# Fitting a minibinder to a bacterial BMC domain protein

The site on this bacterial BMC domain-containing protein posed a mixed chemical problem. Small nonpolar side chains and threonines lay along a helix and nearby strands, bordered by loops bearing charges and exposed backbone. A binder had to cover the nonpolar surface while replacing the hydrogen bonds that polar groups would otherwise make with water.

Target sequence: MPFTAAIALLEFGSIAAGIEAGDAMVKRAALAVIRTGTVQPGRYLVLVGGEVGQVEEALAAADGVAASFVVDRMFLPDPHPQLATALTGARETGEGESLGIVETDSVAAIIRAADAGLKGALVTLREIFLADGLGGKGYLLFRGPLVEVEAAVELATARAGAGLVGSRVIAQLHDEMDENLAAAGSFSARVGE

Starting minibinder, 63 residues: MLKLIVVWRENSKGKYDVILYDKDGKKYTSTYIFDTKEQLDLFLEFAEASKYIIGIIKLPKEQ

Predicted structure:
Amino acid sequence: MPFTAAIALLEFGSIAAGIEAGDAMVKRAALAVIRTGTVQPGRYLVLVGGEVGQVEEALAAADGVAASFVVDRMFLPDPHPQLATALTGARETGEGESLGIVETDSVAAIIRAADAGLKGALVTLREIFLADGLGGKGYLLFRGPLVEVEAAVELATARAGAGLVGSRVIAQLHDEMDENLAAAGSFSARVGE
Amino acid sequence: MLKLIVVWRENSKGKYDVILYDKDGKKYTSTYIFDTKEQLDLFLEFAEASKYIIGIIKLPKEQ
């Protein structure tokens, strides 16, 4: 029987509280994965994955020691598979189509927004960007036919809720911008090319 | 009821290509590229646990 691929992320305003919570989580539950670390602007993230019941037990353990320090959170008992590709660092190589852009003020918000868009429309998740280099914001890029991208952005923005910074839909992304988005690097590195 | 198949290979540049197909064999996504085996292996762990994934197929290394 395969494991249920539930995932959760807690975003802590205290690094010390986040470390304590991560420890409590792995002591309480048999998690398939735990990944933790600091992000801008000085928050601590704890990402866990595993069977739904085990992830729920882990979340309860974290709340028992650090609930007051949780800035944002998300829990996906059934995450879309494309979310895993983007979260583990993949880049999508699709050709020009319409582009949907969603921007949030937290990592937890962009992850739940991505999941909602992927489940509600026939789009691909080109990339997801999490906090570092962004002052703690997240953003994502959906690619697909215009109607699908519009639907994905609508669902993603609704799911982001209060964490939403903004969104845009670009019909038929220009090749020059497609190349610039595909290129890696900071603005200063890009200008110096 | 979404059901997908993960197909992956090491490409000629030493990175890792992943494509998702639906149950009828149609491409569901374009190519995702992972830079490292560690990233790919973490993704495959999530894929093995996903109820949406009905198969994982490794192709021979791209020459």

All structures and effects described here came from computational prediction, and none was confirmed by experiment. Each candidate was compared with the parent sequence, the best design up to that point. Edits always refer to the binder.

## 1. F43T and F46L

With F43T and F46L in the binder's helix, the modelled interaction got weaker. F43 had packed against target A84, T85 and T88, and F46 against target I7, V33, A84 and T88. Threonine kept T85 and hydrogen-bonded to T88, while leucine reached only A84. The smaller side chains probably left too much nonpolar surface uncovered.

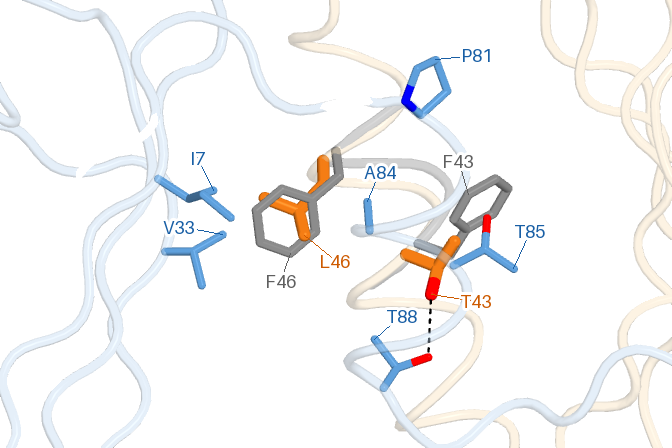
F43T and F46L near target I7, V33, A84, T85 and T88, with old side chains in gray, new ones in orange and target residues in blue. Dashes in these pictures mark polar contacts in a single prediction; the description keeps to bonds found in a majority of the models.

## 2. S30K and Y32E

S30K and Y32E made the candidate less likely to bind, by the model. In the binder's loop, lysine traded hydrogen bonds to target E92 and G94 for a salt bridge with target E97. On the adjoining strand, glutamate lost tyrosine's packing on target A90 and R91 and its hydrogen bond to the target L125 backbone. It also sat near target E92, where like charges would be expected to repel.

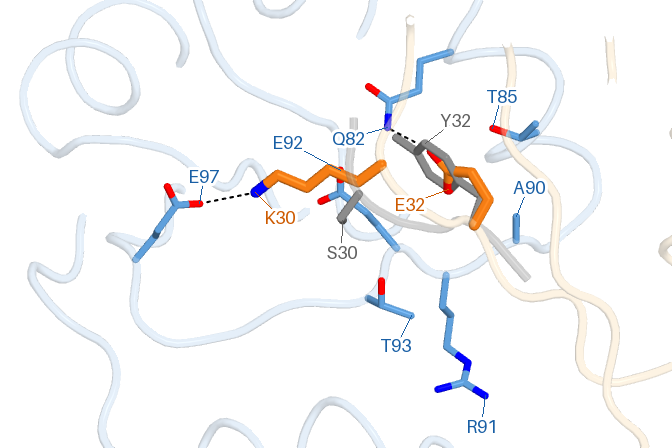
S30K and Y32E beside target Q82, T85, E92 and E97.

## 3. L2V and I33W

The modelled interaction weakened with L2V and I33W. L2 had rested on target H80, while I33 had made a backbone hydrogen bond with target R91 and packed on target T93. Tryptophan may have been too bulky for that strand position, but the candidate could not be placed reliably on the target, so the cause remained uncertain.

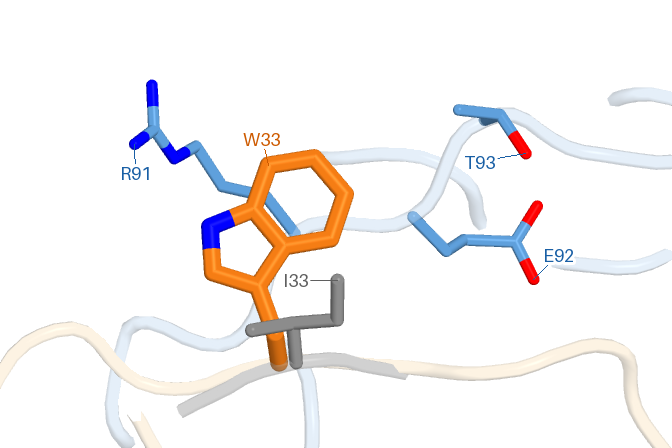
I33W beside target R91, E92 and T93.

## 4. Y32A and Y52H

By the model, binding became less likely after Y32A and Y52H. Y32 had spanned the target's helix and loop, hydrogen-bonding to Q82 and the L125 backbone; Y52 had hydrogen-bonded to target D78 and packed on target P81. Alanine offers neither ring nor hydroxyl, and histidine has a shorter reach. No dependable bound arrangement emerged to show which change mattered more.

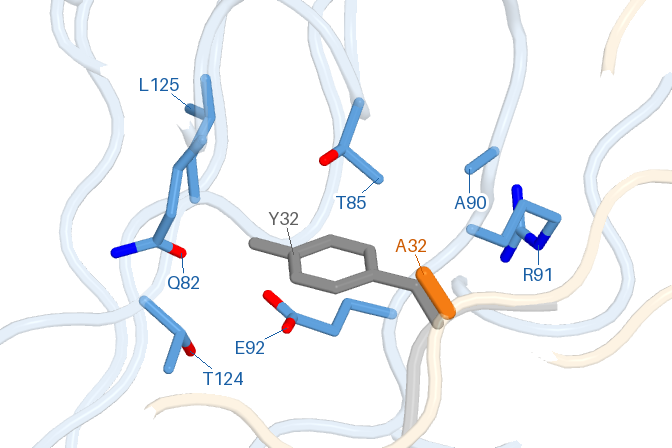
Y32A amid target Q82, T85, E92 and L125.

## 5. E45F and E48K

E45F and E48K strengthened the modelled interaction, and this candidate became the parent sequence. Neither helix glutamate had made a lasting contact with the target. F45 now packed against target F3, A32 and G50, whereas K48 found no stable partner. Covering this nonpolar patch with a ring was the likeliest source of the gain, although the charge reversal may have contributed.

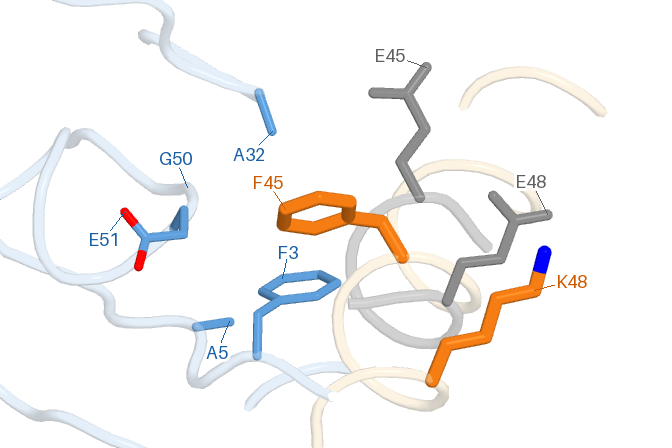
E45F and E48K near target F3, A5, A32, G50 and E51.

## 6. A49S and Y52A

The candidate carrying A49S and Y52A was less likely to bind, by the model. At the helix end, serine preserved alanine's packing on target F3 and A5 and added a backbone hydrogen bond to A5. Truncating Y52 kept its contact with target P81 but gave up target D78 and K119, plausibly the costlier change.

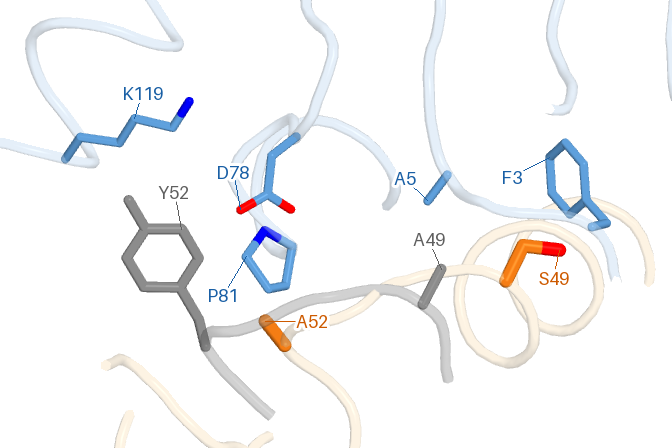
A49S and Y52A with target F3, A5, D78, P81 and K119.

## 7. F34Y and F45M

F34Y and F45M left the modelled interaction about the same, and the parent sequence stayed. The new hydroxyl on the binder's strand hydrogen-bonded to target T88 and the target T85 backbone. Methionine kept only target A32 of the ring's former partners. A polar gain may have offset a packing loss, or both effects may have been small.

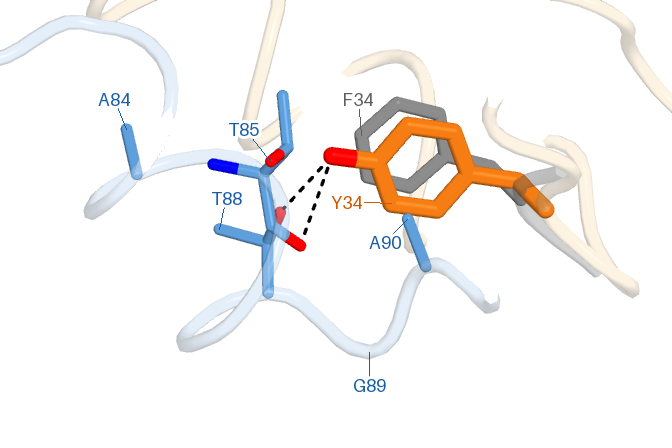
F34Y beside target T85, T88, G89 and A90.

## 8. S30R and K51Q

A weaker modelled interaction followed S30R and K51Q. Arginine formed a salt bridge with target E97, but lost serine's hydrogen bonds to target E92 and G94 and approached the positive target R143. Glutamine preserved the loop contacts of K51 with target D78, though it removed a complementary charge. As with S30K, reaching E97 did not appear to be enough.

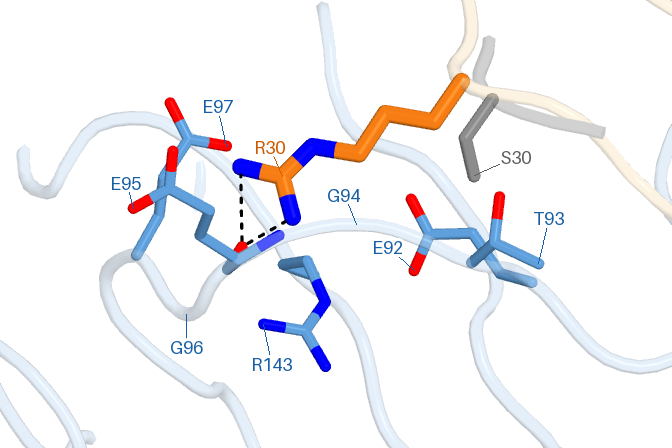
S30R near target E92, G94, E95, E97 and R143.

## 9. Y28H and Q39N

Y28H and Q39N made binding more likely, by the model, and both passed into the parent sequence. In the binder's loop, histidine retained tyrosine's packing on target L122, added a hydrogen bond to the target V123 backbone and bonded through its own backbone to target T124. In the helix, N39 settled against target T88, which glutamine had only grazed. The shorter polar side chains seemed to fit more closely, though their contributions could not be separated.

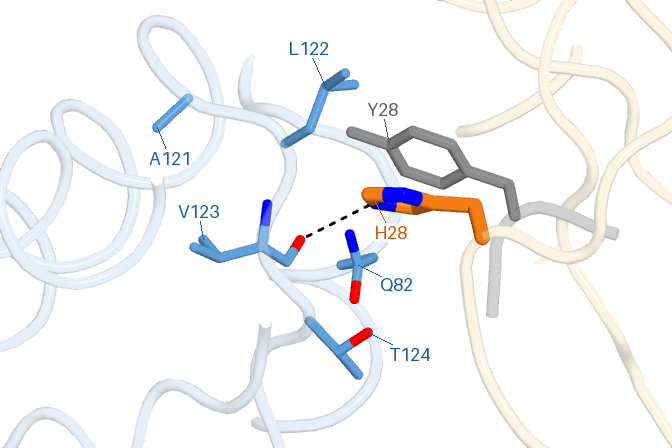
Y28H beside target L122, V123 and T124.

## 10. L2G and S30Y

With L2G and S30Y, the modelled interaction became far weaker. Glycine abandoned the contact of L2 with target L122. Tyrosine lay against target Q82 and T124, giving up serine's hydrogen bonds to target E92 and T93, and binder H28 lost its bond to target V123. The large ring may have displaced a loop better suited to a small residue.

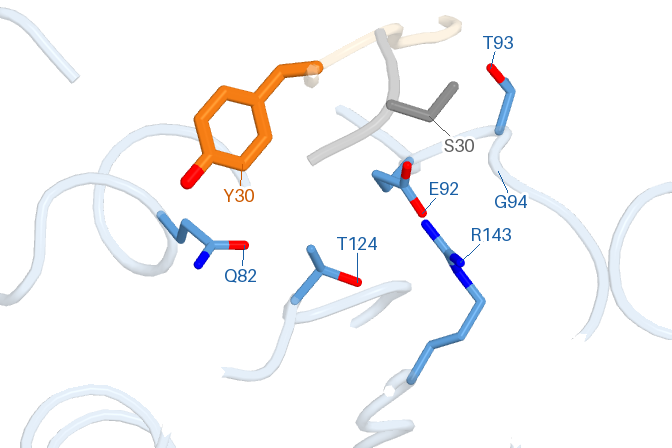
S30Y among target Q82, E92, T93 and T124.

## 11. Y32Q and F34L

Y32Q and F34L left the design less likely to bind, by the model. Glutamine touched target T85 and E92 but lacked tyrosine's hydrogen bonds to target Q82 and L125, and leucine only skimmed target T88 and A90. Binder T31 also lost its backbone bonds to target T93, suggesting that the rings had helped hold this segment in place.

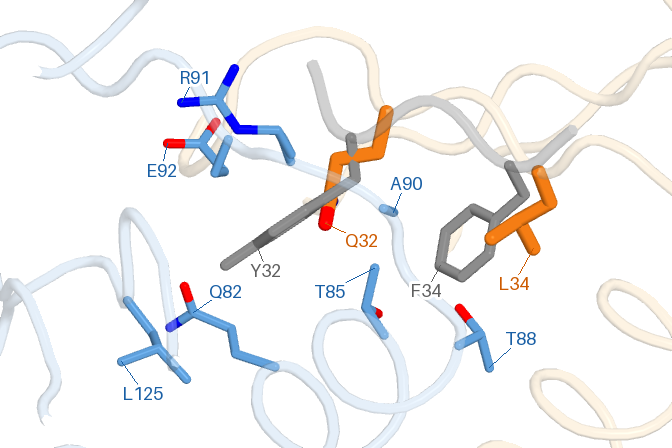
Y32Q and F34L facing target Q82, T85, T88, A90 and L125.

## 12. Y32F and F34W

The modelled interaction got weaker with Y32F and F34W. Phenylalanine packed broadly but, lacking a hydroxyl, could not hydrogen-bond to target Q82 or L125. Tryptophan packed on target T85 and A90 and hydrogen-bonded to target T88. An aromatic ring alone may thus have been insufficient at position 32, although tryptophan's bulk could also have been responsible.

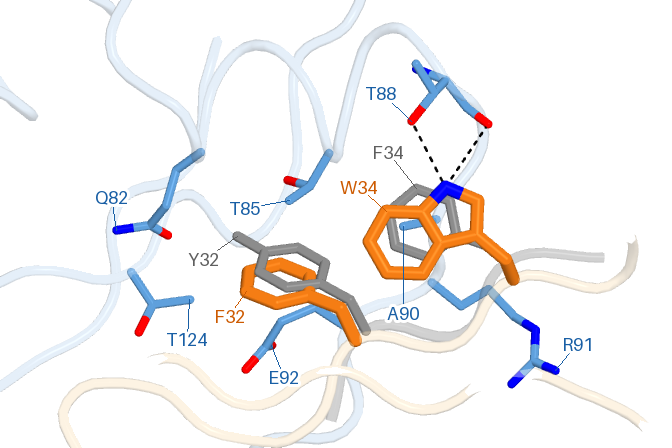
Y32F and F34W near target Q82, T85, T88, A90 and E92.

## 13. K27R, F34Y and A49G

K27R, F34Y and A49G left the candidate about as likely to bind, by the model, and were not carried forward. Neither residue at loop position 27 engaged the target steadily. Y34 again hydrogen-bonded to target T85 and T88, while G49 exchanged packing on target F3 and A5 for a backbone bond to A5. Binder H28 lost its bond to target V123, so gains and losses may have balanced.

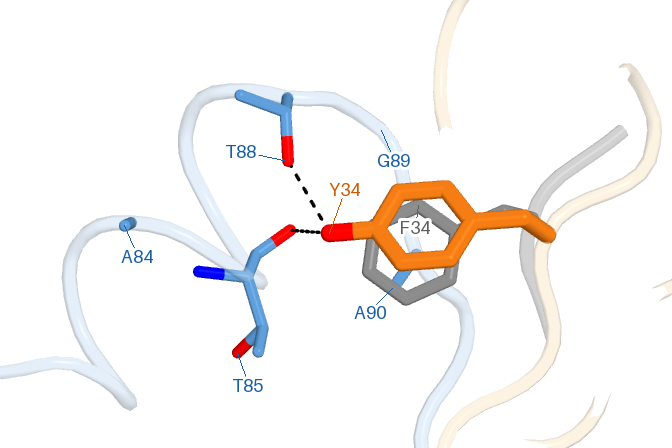
F34Y with target T85, T88, G89 and A90.

## 14. L4M, L20R and T31S

Together, L4M, L20R and T31S weakened the modelled interaction. Strand position 4 remained marginal, brushing target L122 instead of H80. On another strand, R20 replaced leucine's packing on target Q82 with hydrogen bonds to Q82 and T124, and S31 kept the backbone pairing with target T93. Binder H28, T29 and S30 each lost a contact, so the new bonds may have come at that loop's expense.

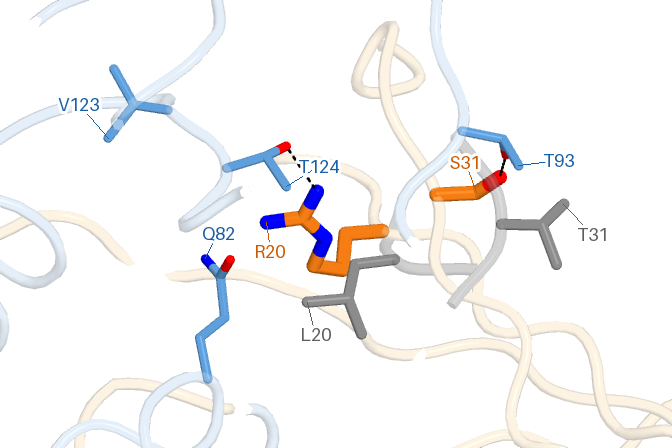
L20R and T31S near target Q82, T93, V123 and T124.

## 15. F34Y, A49G and I53V

The candidate with F34Y, A49G and I53V was more likely to bind, by the model, and became the parent sequence. Y34 hydrogen-bonded to target T88 and extended its packing to target G89, while G49 traded side-chain packing for a backbone bond to target A5. V53 kept the loop's contact with target P81, which binder L4 and L20 now joined. Candidate 13 had shared the first two edits without benefit, pointing to I53V or the absence of K27R. The smaller valine perhaps allowed closer packing around P81.

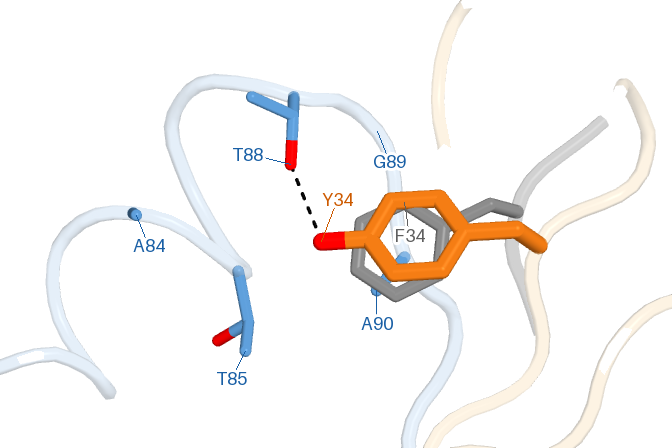
F34Y against target A84, T85, T88, G89 and A90.

## 16. S30L, Y32S and Y52N

S30L, Y32S and Y52N gave a weaker modelled interaction. Leucine lost serine's hydrogen bonds to target E92 and T124. S32 bonded to target E92 but surrendered all of tyrosine's packing, and N52 made only glancing contact with target D78, H80 and K119. Small polar groups apparently could not replace side chains that combined a broad ring with a hydroxyl.

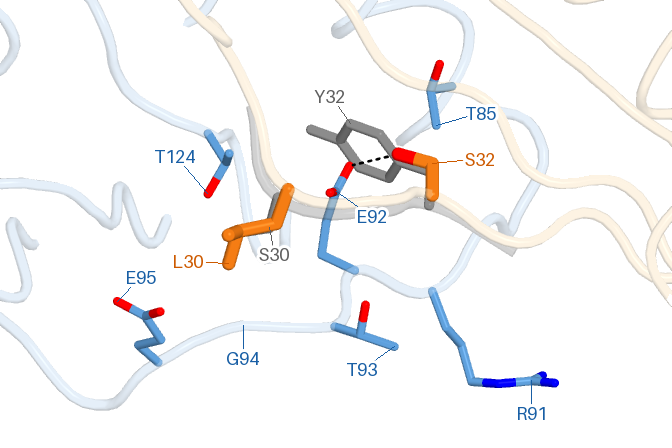
S30L and Y32S near target T85, E92, T93 and T124.

## 17. L2M, L42A and F43N

By the model, L2M, L42A and F43N made binding less likely. M2 packed on target H80, which leucine had scarcely reached. In the helix, however, A42 lost target A32 and V33, and N43 gave up target A84 while hydrogen-bonding to T85. As in candidate 1, new polar bonds did not seem to repay lost nonpolar coverage.

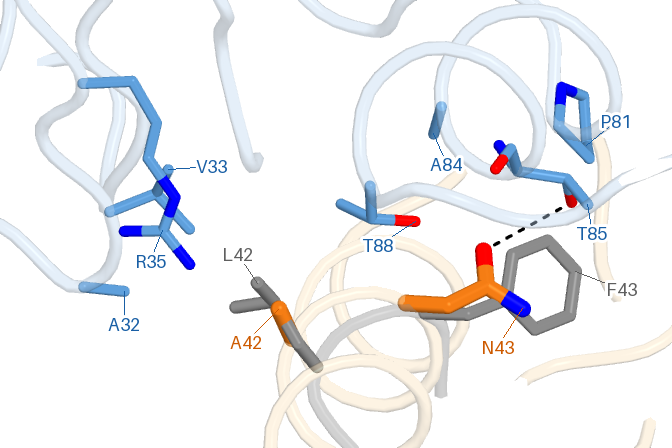
L42A and F43N facing target A32, V33, A84, T85 and T88.

## What the predictions favored

Candidate 15 was the best overall, combining Y28H, F34Y, Q39N, E45F, E48K, A49G and I53V. Its interface was confidently predicted, and its modelled interaction was far stronger than the starting design's.

Final sequence: MLKLIVVWRENSKGKYDVILYDKDGKKHTSTYIYDTKENLDLFLFFAKGSKYVIGIIKLPKEQ

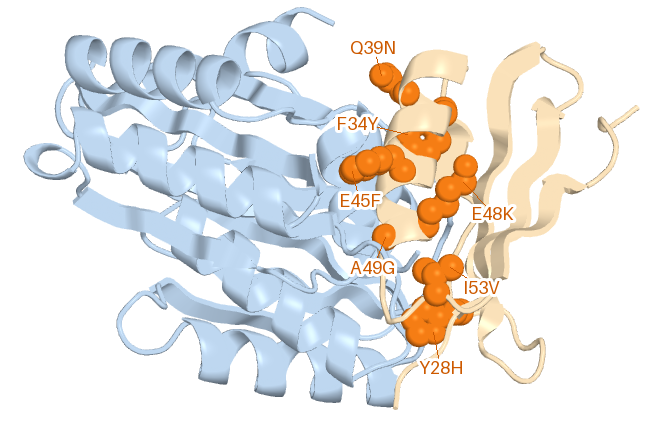
The final complex, with the target in pale blue, the binder in pale orange and side chains that differ from the start as orange spheres.

Since edits always came in groups, preferences at single positions remained inferences. The predictions favored large nonpolar side chains on the binder's helix: L42, F43, F45 and F46 together covered target F3, A5, I7, A32, V33, A84, T85 and T88. The more polar margins suited rings bearing hydroxyls, with Y32 bonding to target Q82 and L125, and Y52 to target D78. Position 34 accommodated phenylalanine or tyrosine beside target T88.

Along the target's loops, the favored arrangement was a small polar S30, backbone pairing from T31 and I33 to target T93 and R91, and H28 against target L122. Compact N39 and V53 lay against target T88 and P81, respectively. The predictions argued against enlarging position 30, replacing Y32 or Y52, and shrinking the helix's nonpolar side chains, even when the exchange brought a new hydrogen bond or salt bridge.